# Tuning a minibinder against a MerR-type protein

The target, an HTH merR-type domain-containing protein from the Terrabacteria group: MDREEPYKKTFSLADIARMLGKPRTTLQAWRDQFKPYLPTVAGTKGRTLRYEQEALELFKLIANMKDAQEPPEIIEQMLKQNVDYIVVEESDEDNEITKPIIQTMYESMKEVSIYFQEQKVMNMELLKRIDNLEQTNQTLTNKIDEQQKTIDRKINNRDQQLLEVVREIQETKKLVASSQQEKSWFAKLFKK

The starting minibinder, 63 residues long: SRFPELSPREQIAAADRLHGEINRLLREASRALAGGRRVSDRTLRRIGRLIFILERQLRRLAA

This is the structural model for those sequences.
Amino acid sequence: MDREEPYKKTFSLADIARMLGKPRTTLQAWRDQFKPYLPTVAGTKGRTLRYEQEALELFKLIANMKDAQEPPEIIEQMLKQNVDYIVVEESDEDNEITKPIIQTMYESMKEVSIYFQEQKVMNMELLKRIDNLEQTNQTLTNKIDEQQKTIDRKINNRDQQLLEVVREIQETKKLVASSQQEKSWFAKLFKK
Amino acid sequence: SRFPELSPREQIAAADRLHGEINRLLREASRALAGGRRVSDRTLRRIGRLIFILERQLRRLAA
């Protein structure tokens, strides 16, 4: 016989918080909120309260559901199935009661597996469509950037052409101003 | 991607891991019964809770 059970490992609330990477205050809130469902080591309480391995597993499930933003009512339903199941299993009964329970679980898992396969196919198709749209969007963005560069070059070319027109106008004004200077002595002769 | 929010691919992978774990536990329980051994109440509670959680994860994938 090679089965050995030297010690039943127990955990403080701080141990569990550290193992889950959650603040102790978060675990304190969960402890208080779900207290009836969390098995503790007999004879411990207060600051010396210790939890069994099963409670650690329950805290992991609670953390998973809290991270998924499940409402507390649903988390309690998960934990309550636990409690209802305990009441059924407290007898020293043989495997005749356990076999139907396991068969029911198998039948439930068959339905879940079919549904899950359908969800996987649908979600992977949607992800493919999103990837394709992202590629198209990137291509369009690149084309818009190329068009903007072309527009910028055209504007710069027009700005240089306008500067040449302005320079030519200024040269023409100099020629006109010289011609009008000769006419301005005429205007001075007739001042009144 | 936003942290800690899981991507759809990560959500599918998490559900797939849970689905596999549940089937593994059910196979172990069936093997124990076939061999005339008892399946602990703790094991049955664990399987039931994991099935509940998987059903919730699948509802999230459908949304």

The site is mostly helical. Binder helix 1 follows the target from Asn95 to Asp131, passing the nonpolar Ile102, Met105, Met109 and Phe116. Binder helix 2 shares part of that stretch and also meets target Ile74 and Met78, with the acidic Glu54 and Glu70 nearby. All structures and outcomes here are computed predictions, so experiments might show something different.

## Along the two helices

Binder Asp41 sits near the like-charged target Glu89, and binder Glu55 grazes target Val112. Would D41A with E55Q strengthen the starting design's grip?

Result: Yes, predicted binding strengthens, and this variant becomes the current lead. The Ala41 backbone hydrogen-bonds to target Glu93, while Gln55 still only brushes Val112. Relief of charge repulsion is a plausible reason, though neither replacement is tested alone.

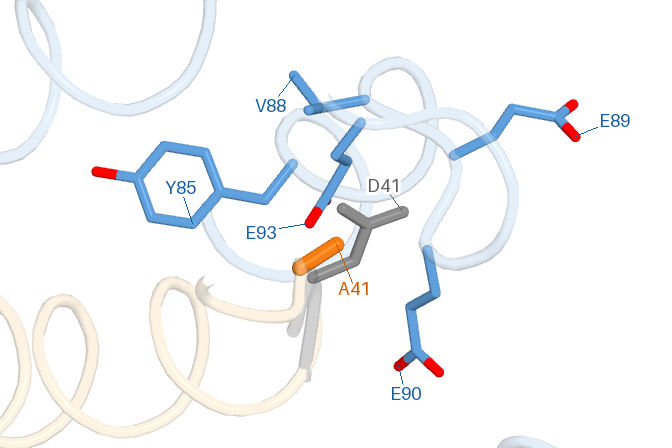
D41A beside target Val88, Glu89 and Glu93, with the old side chain gray, the new one orange and target residues blue. The close-ups each come from a single predicted structure, whose polar contacts are dashed; some don't hold up in repeat predictions, and the text doesn't count them.

Binder Ile22 rests against target Met109. Does binding get worse or better with I22T?

Result: Most likely neither, so the current lead stays. Thr22 still meets Met109, perhaps because threonine keeps a branched shape and a methyl group.

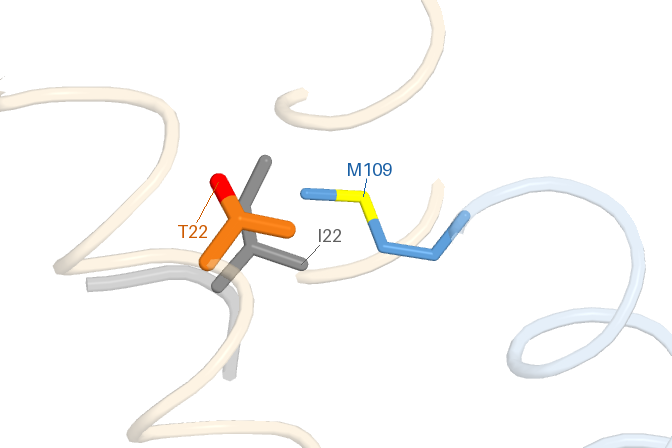
I22T next to target Met109.

Binder Leu58, late in helix 2, lies against target Tyr115 and Phe116. Is binding lost with L58A?

Result: No, a large gain is predicted, and L58A joins the current lead. Ala58 keeps both aromatic neighbours, and binder Leu54 now reaches Phe116 too. The smaller side chain probably lets the helix settle more closely against the rings.

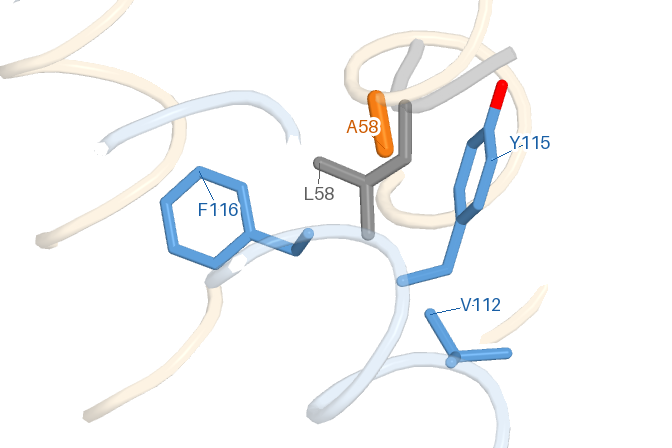
L58A with target Val112, Tyr115 and Phe116.

## The face of helix 1

Binder Ile12 leans on target Lys120. Would I12M tighten the binder's hold?

Result: No, the modelled hold weakens, and Ile12 stays. Met12 touches target Phe116 and Gln119 instead, while binder Pro8 and Arg9 leave target Leu127 and Arg9 loses its salt bridge to target Asp131. The longer side chain may displace the start of the helix.

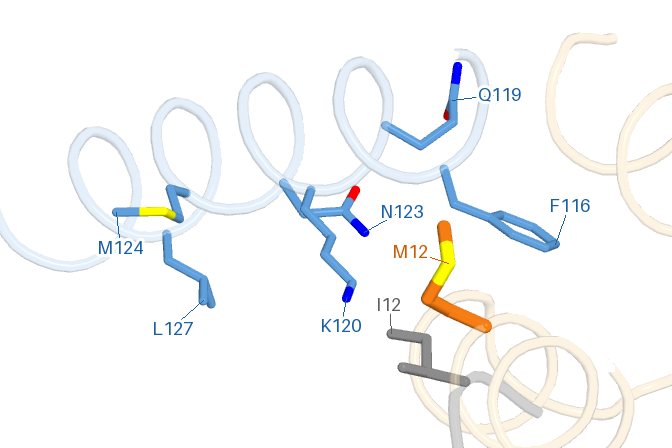
I12M among target Phe116, Gln119, Lys120 and Leu127.

Binder Leu26 contacts target Tyr106 and Met109. Is binding better or worse with L26P?

Result: Much worse, most likely, and the variant is dropped. Pro26 keeps both neighbours, but binder His19 loses target Met109 and binder Asp16 loses target Phe116. Proline cannot donate a backbone hydrogen bond, so it probably distorts the helix.

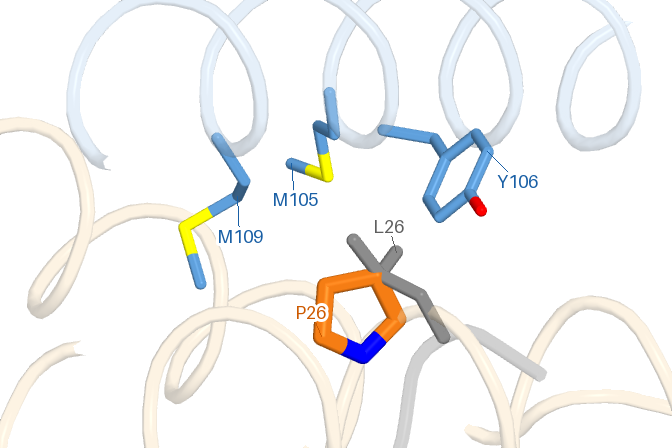
L26P beside target Met105, Tyr106 and Met109.

Binder Ile12 and Ile22 touch target Lys120 and Met109, respectively. Is binding lost with I12F plus I22F?

Result: Yes, predicted binding declines sharply, so both isoleucines remain. Phe22 stays on Met109, and Phe12 spreads across target Phe116, Gln119, Lys120 and Asn123. As with Met12, binder Pro8 leaves target Leu127 and the Arg9 salt bridge breaks. This suggests crowding at position 12, although Phe22 may contribute.

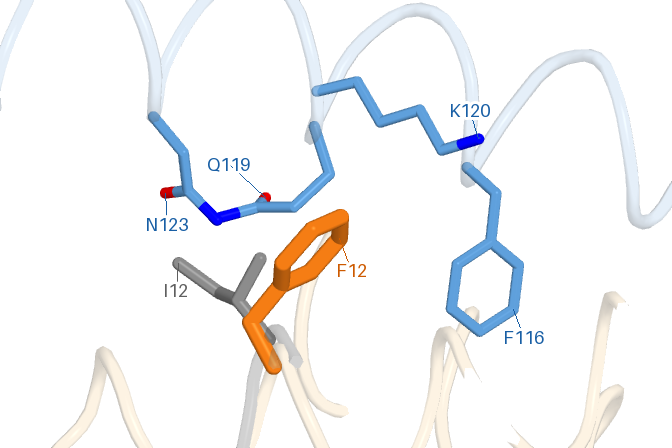
I12F near target Phe116, Gln119, Lys120 and Asn123, with the old binder laid onto the new pose.

## Around target Phe116 and Met105

Binder His19 touches target Met109 and Phe116 and hydrogen-bonds to target Ser113, while binder Ala41 rests on target Val88. Would H19Y with A41D strengthen binding?

Result: No, the computed grip is far weaker, and neither is kept. Tyr19 retains Met109 and Ser113 but loses the hydrogen bond and Phe116, while Asp41 only skims target Val87. The missing bond, the acid restored near an acidic target segment, or both could be responsible.

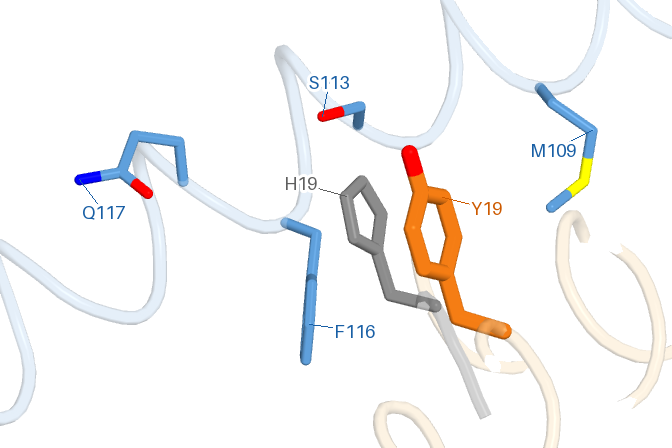
H19Y with target Met109, Ser113 and Phe116.

Binder Ala58 sits against target Tyr115 and Phe116, and binder Ala62 against target Gln119. Does binding get worse or better with A58N and A62L?

Result: Far worse, by prediction, so the alanines stay. Asn58 loses Phe116, and Leu62 hardly reaches Gln119. Together with L58A, this suggests limited room at position 58, though the paired replacement prevents a firm assignment.

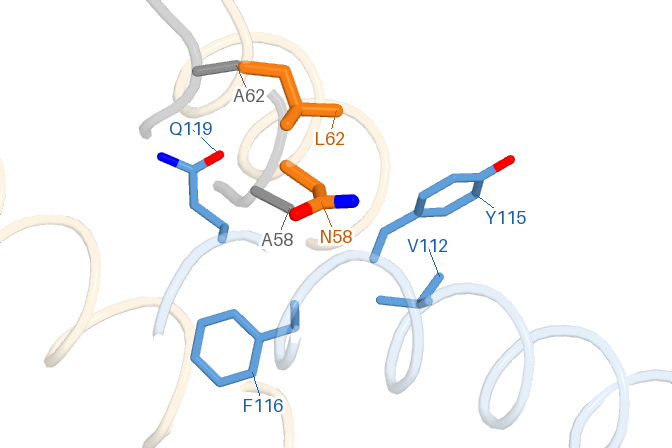
A58N and A62L beside target Tyr115, Phe116 and Gln119.

Binder Asp16 touches target Phe116 and forms a salt bridge with target Lys120, while binder Ala29 grazes target Ile102. Is binding lost with D16Q and A29I?

Result: Yes, a steep decline is predicted, and the current lead stands. Ile29 makes fuller contact with Ile102, but Gln16 keeps only Phe116, and binder Pro8 and Arg9 lose their partners. Giving up the charge pair may outweigh any added nonpolar contact.

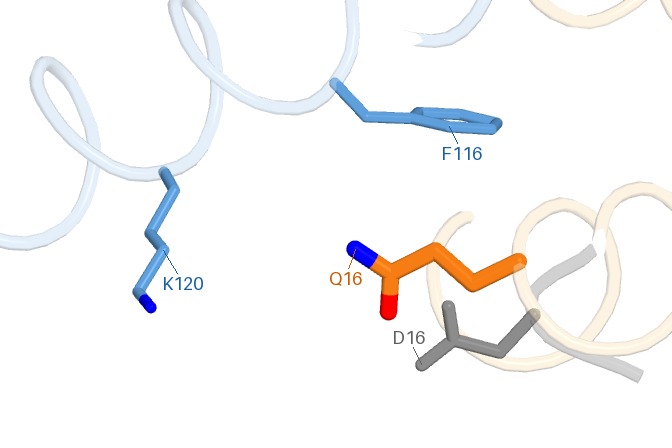
D16Q next to target Phe116 and Lys120.

Binder Leu44 nestles among target Thr98, Ile101, Ile102 and Met105. Would L44I strengthen the grip?

Result: No, modelled binding stays roughly where it is, and Leu44 is retained. Ile44 keeps Thr98 and Met105 and trades the two isoleucines for target Tyr85. The patch seems to accept either shape of this nonpolar side chain.

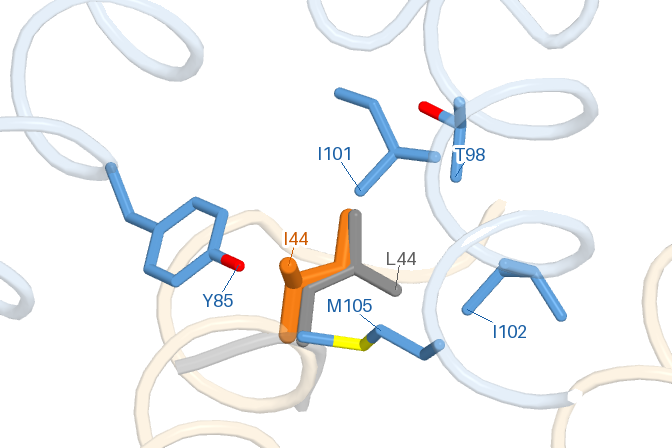
L44I among target Tyr85, Thr98, Ile101, Ile102 and Met105.

Binder His19 hydrogen-bonds to target Ser113 between Met109 and Phe116, and binder Ile51 contacts target Met105 and Met109. Is binding better or worse with H19L and I51M?

Result: Much worse, most likely, and neither is carried forward. Met51 keeps both partners, whereas Leu19 touches Ser113 and Phe116 but loses Met109 and the hydrogen bond. Tyr19 also lacks that bond, which implicates position 19 without isolating it.

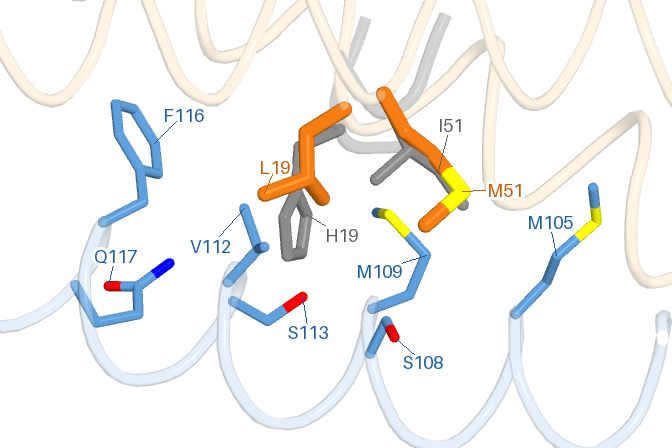
H19L and I51M with target Met105, Met109, Ser113 and Phe116.

## The loops and the start of helix 2

Binder Arg2 brushes target Asp67. Binder Arg38, in the loop between the helices, touches target Glu93 and hydrogen-bonds to its backbone. Is binding lost with R2S and R38Y?

Result: No, predicted binding improves, and both replacements enter the current lead. Ser2 remains marginal, while Tyr38 lies against target Asp92 and hydrogen-bonds to it. Binder Leu33 also gains target Thr98. A better-seated loop is plausible, but the credit belongs to the pair.

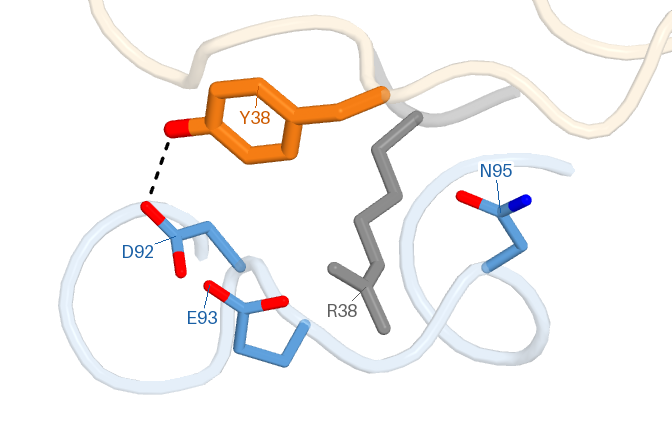
R38Y near target Asp92, Glu93 and Asn95.

Binder Ala41 now lightly touches target Tyr85 and Val88, and binder Leu44 meets target Ile101, Ile102 and Met105. Would A41D with L44M tighten the hold?

Result: No, the computed hold weakens greatly, and the variant is set aside. Met44 keeps the same neighbours, but Asp41 finds no stable partner and the binder shifts on the target. Both variants that restore Asp41 fare poorly, consistent with charge repulsion, though each carries another replacement.

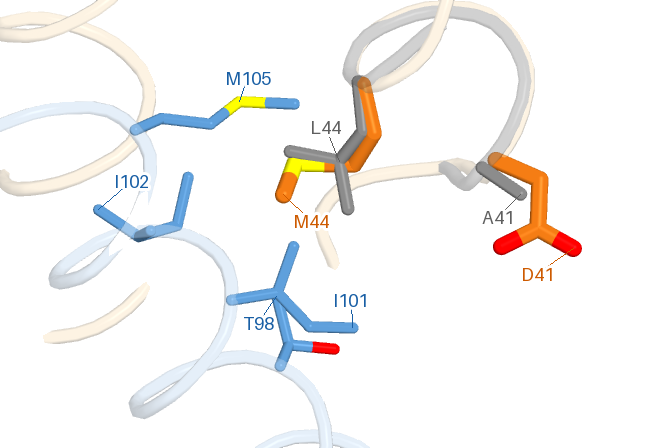
L44M and A41D with target Thr98, Ile101, Ile102 and Met105, the old binder laid onto the new pose.

## The ends and middle of the interface

Binder Asn23 grazes target Met109. Binder Leu61 contacts target Phe116 and Asn123, with a backbone hydrogen bond to the latter. Does binding get worse or better with N23S and L61R?

Result: Far worse, most likely, leaving the current lead unchanged. Ser23 still grazes Met109, but Arg61 gives up both partners and only skims target Gln119. A charged side chain probably suits the Phe116 surface poorly, although an effect of N23S cannot be excluded.

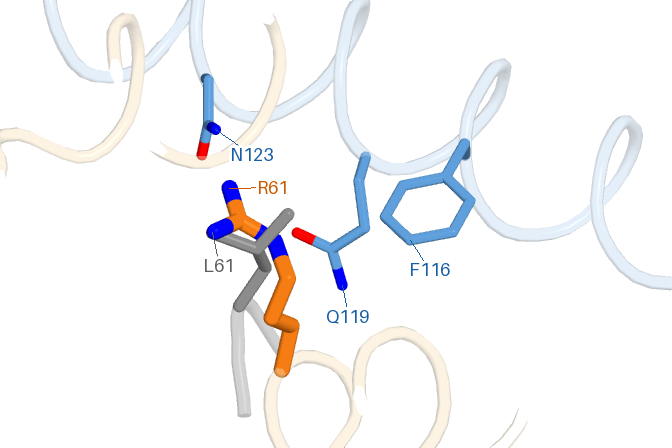
L61R beside target Phe116, Gln119 and Asn123.

Binder Arg9 touches target Leu127 and pairs with target Asp131, while binder Phe52 covers target Ile74, Gln77 and Met78. Is binding lost with R9A and F52E?

Result: Yes, predicted binding falls steeply, and neither is adopted. Ala9 scarcely reaches Leu127, Glu52 has no lasting contact, and the binder changes position. Removing a salt bridge and offering a charge to a largely nonpolar patch could each be costly.

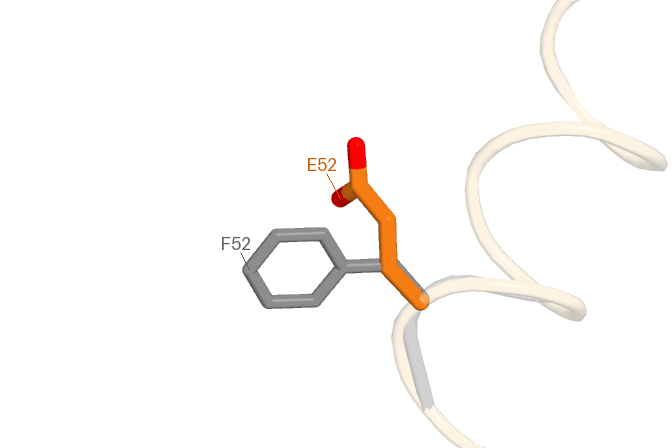
F52E with the old binder laid onto the new pose and no target residue close enough to draw.

Binder Asp16 pairs with target Lys120, binder His19 hydrogen-bonds to target Ser113, and both touch target Phe116. Would D16Y with H19Y strengthen binding?

Result: No, binding is expected to be far weaker, so both original residues stay. The tyrosines each touch Phe116, and Tyr19 still meets target Met109 and Ser113, but the salt bridge and hydrogen bond disappear. Aromatic bulk apparently cannot substitute for these polar pairings.

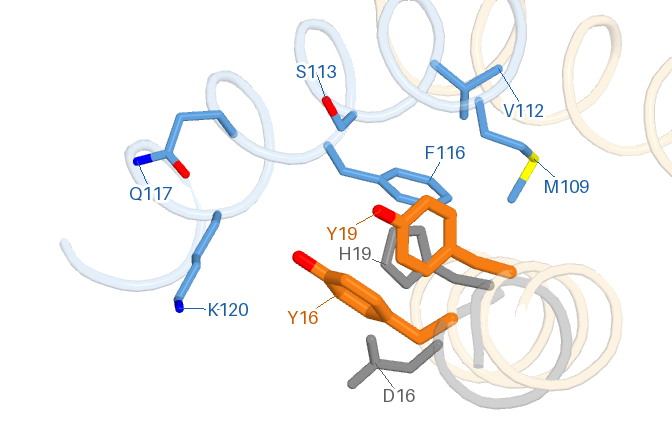
H19Y and D16Y with target Met109, Ser113, Phe116 and Lys120.

Binder Leu61 rests against target Phe116 and Asn123. Is binding better or worse with L61Q alone?

Result: Much worse, by prediction, and Leu61 remains. Gln61 touches target Gln119 instead, while binder Pro4 and Pro8 lose target Ala68 and Leu127, and the Arg9 salt bridge breaks. Since neutral glutamine leaves Phe116 just as arginine does, lost nonpolar contact is a likelier explanation than charge alone.

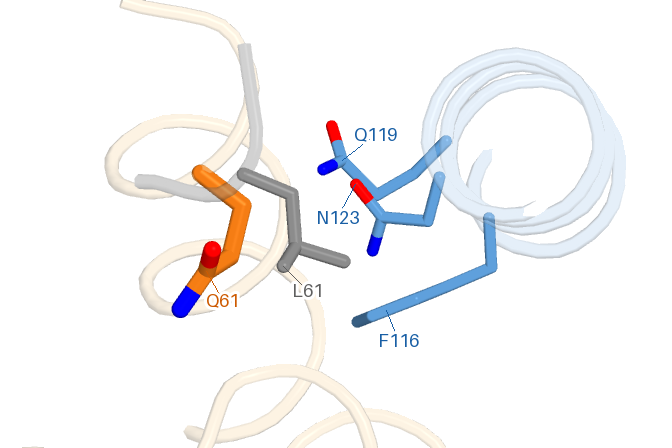
L61Q beside target Phe116, Gln119 and Asn123.

## The whole interface

The highest-ranked design carries R2S, R38Y, D41A, E55Q and L58A. It is predicted to bind far better than the start, and its interface is modelled with confidence.

Its sequence: SSFPELSPREQIAAADRLHGEINRLLREASRALAGGRYVSARTLRRIGRLIFILQRQARRLAA

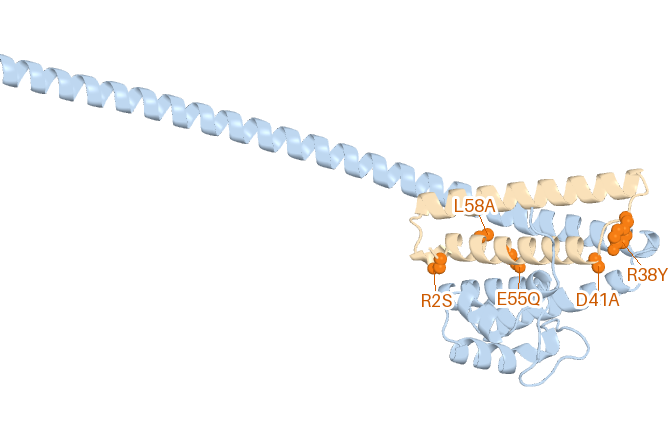
The final complex, with the target pale blue, the binder pale orange and side chains that differ from the start as orange spheres.

The predictions favor a nonpolar binder face along the target's Ile102 to Phe116 stretch, supplied by Leu26, Leu33, Leu44, Ile47, Ile51 and Leu54, with binder Phe52 covering target Ile74 and Met78. Single replacements give the clearest preferences: a small alanine at binder position 58, a nonpolar leucine at 61, and isoleucine over methionine at 12. Threonine at 22 and isoleucine at 44 are tolerated.

Around that face, the predictions favor matched polar partners: binder Arg9 with target Asp131, binder Asp16 with target Lys120, and binder His19 with target Ser113. The arginines of helix 2 complement target Glu54, Glu57 and Glu70. Binder Tyr38 and an uncharged position 41 appear to suit the acidic target segment from Glu89 to Glu93, though the evidence there, as at positions 9, 16 and 19, comes from paired replacements.

The predictions argue against proline in the middle of helix 1, extra bulk at binder positions 12 and 58, polar side chains at 61, and probably acids at 41 and 52.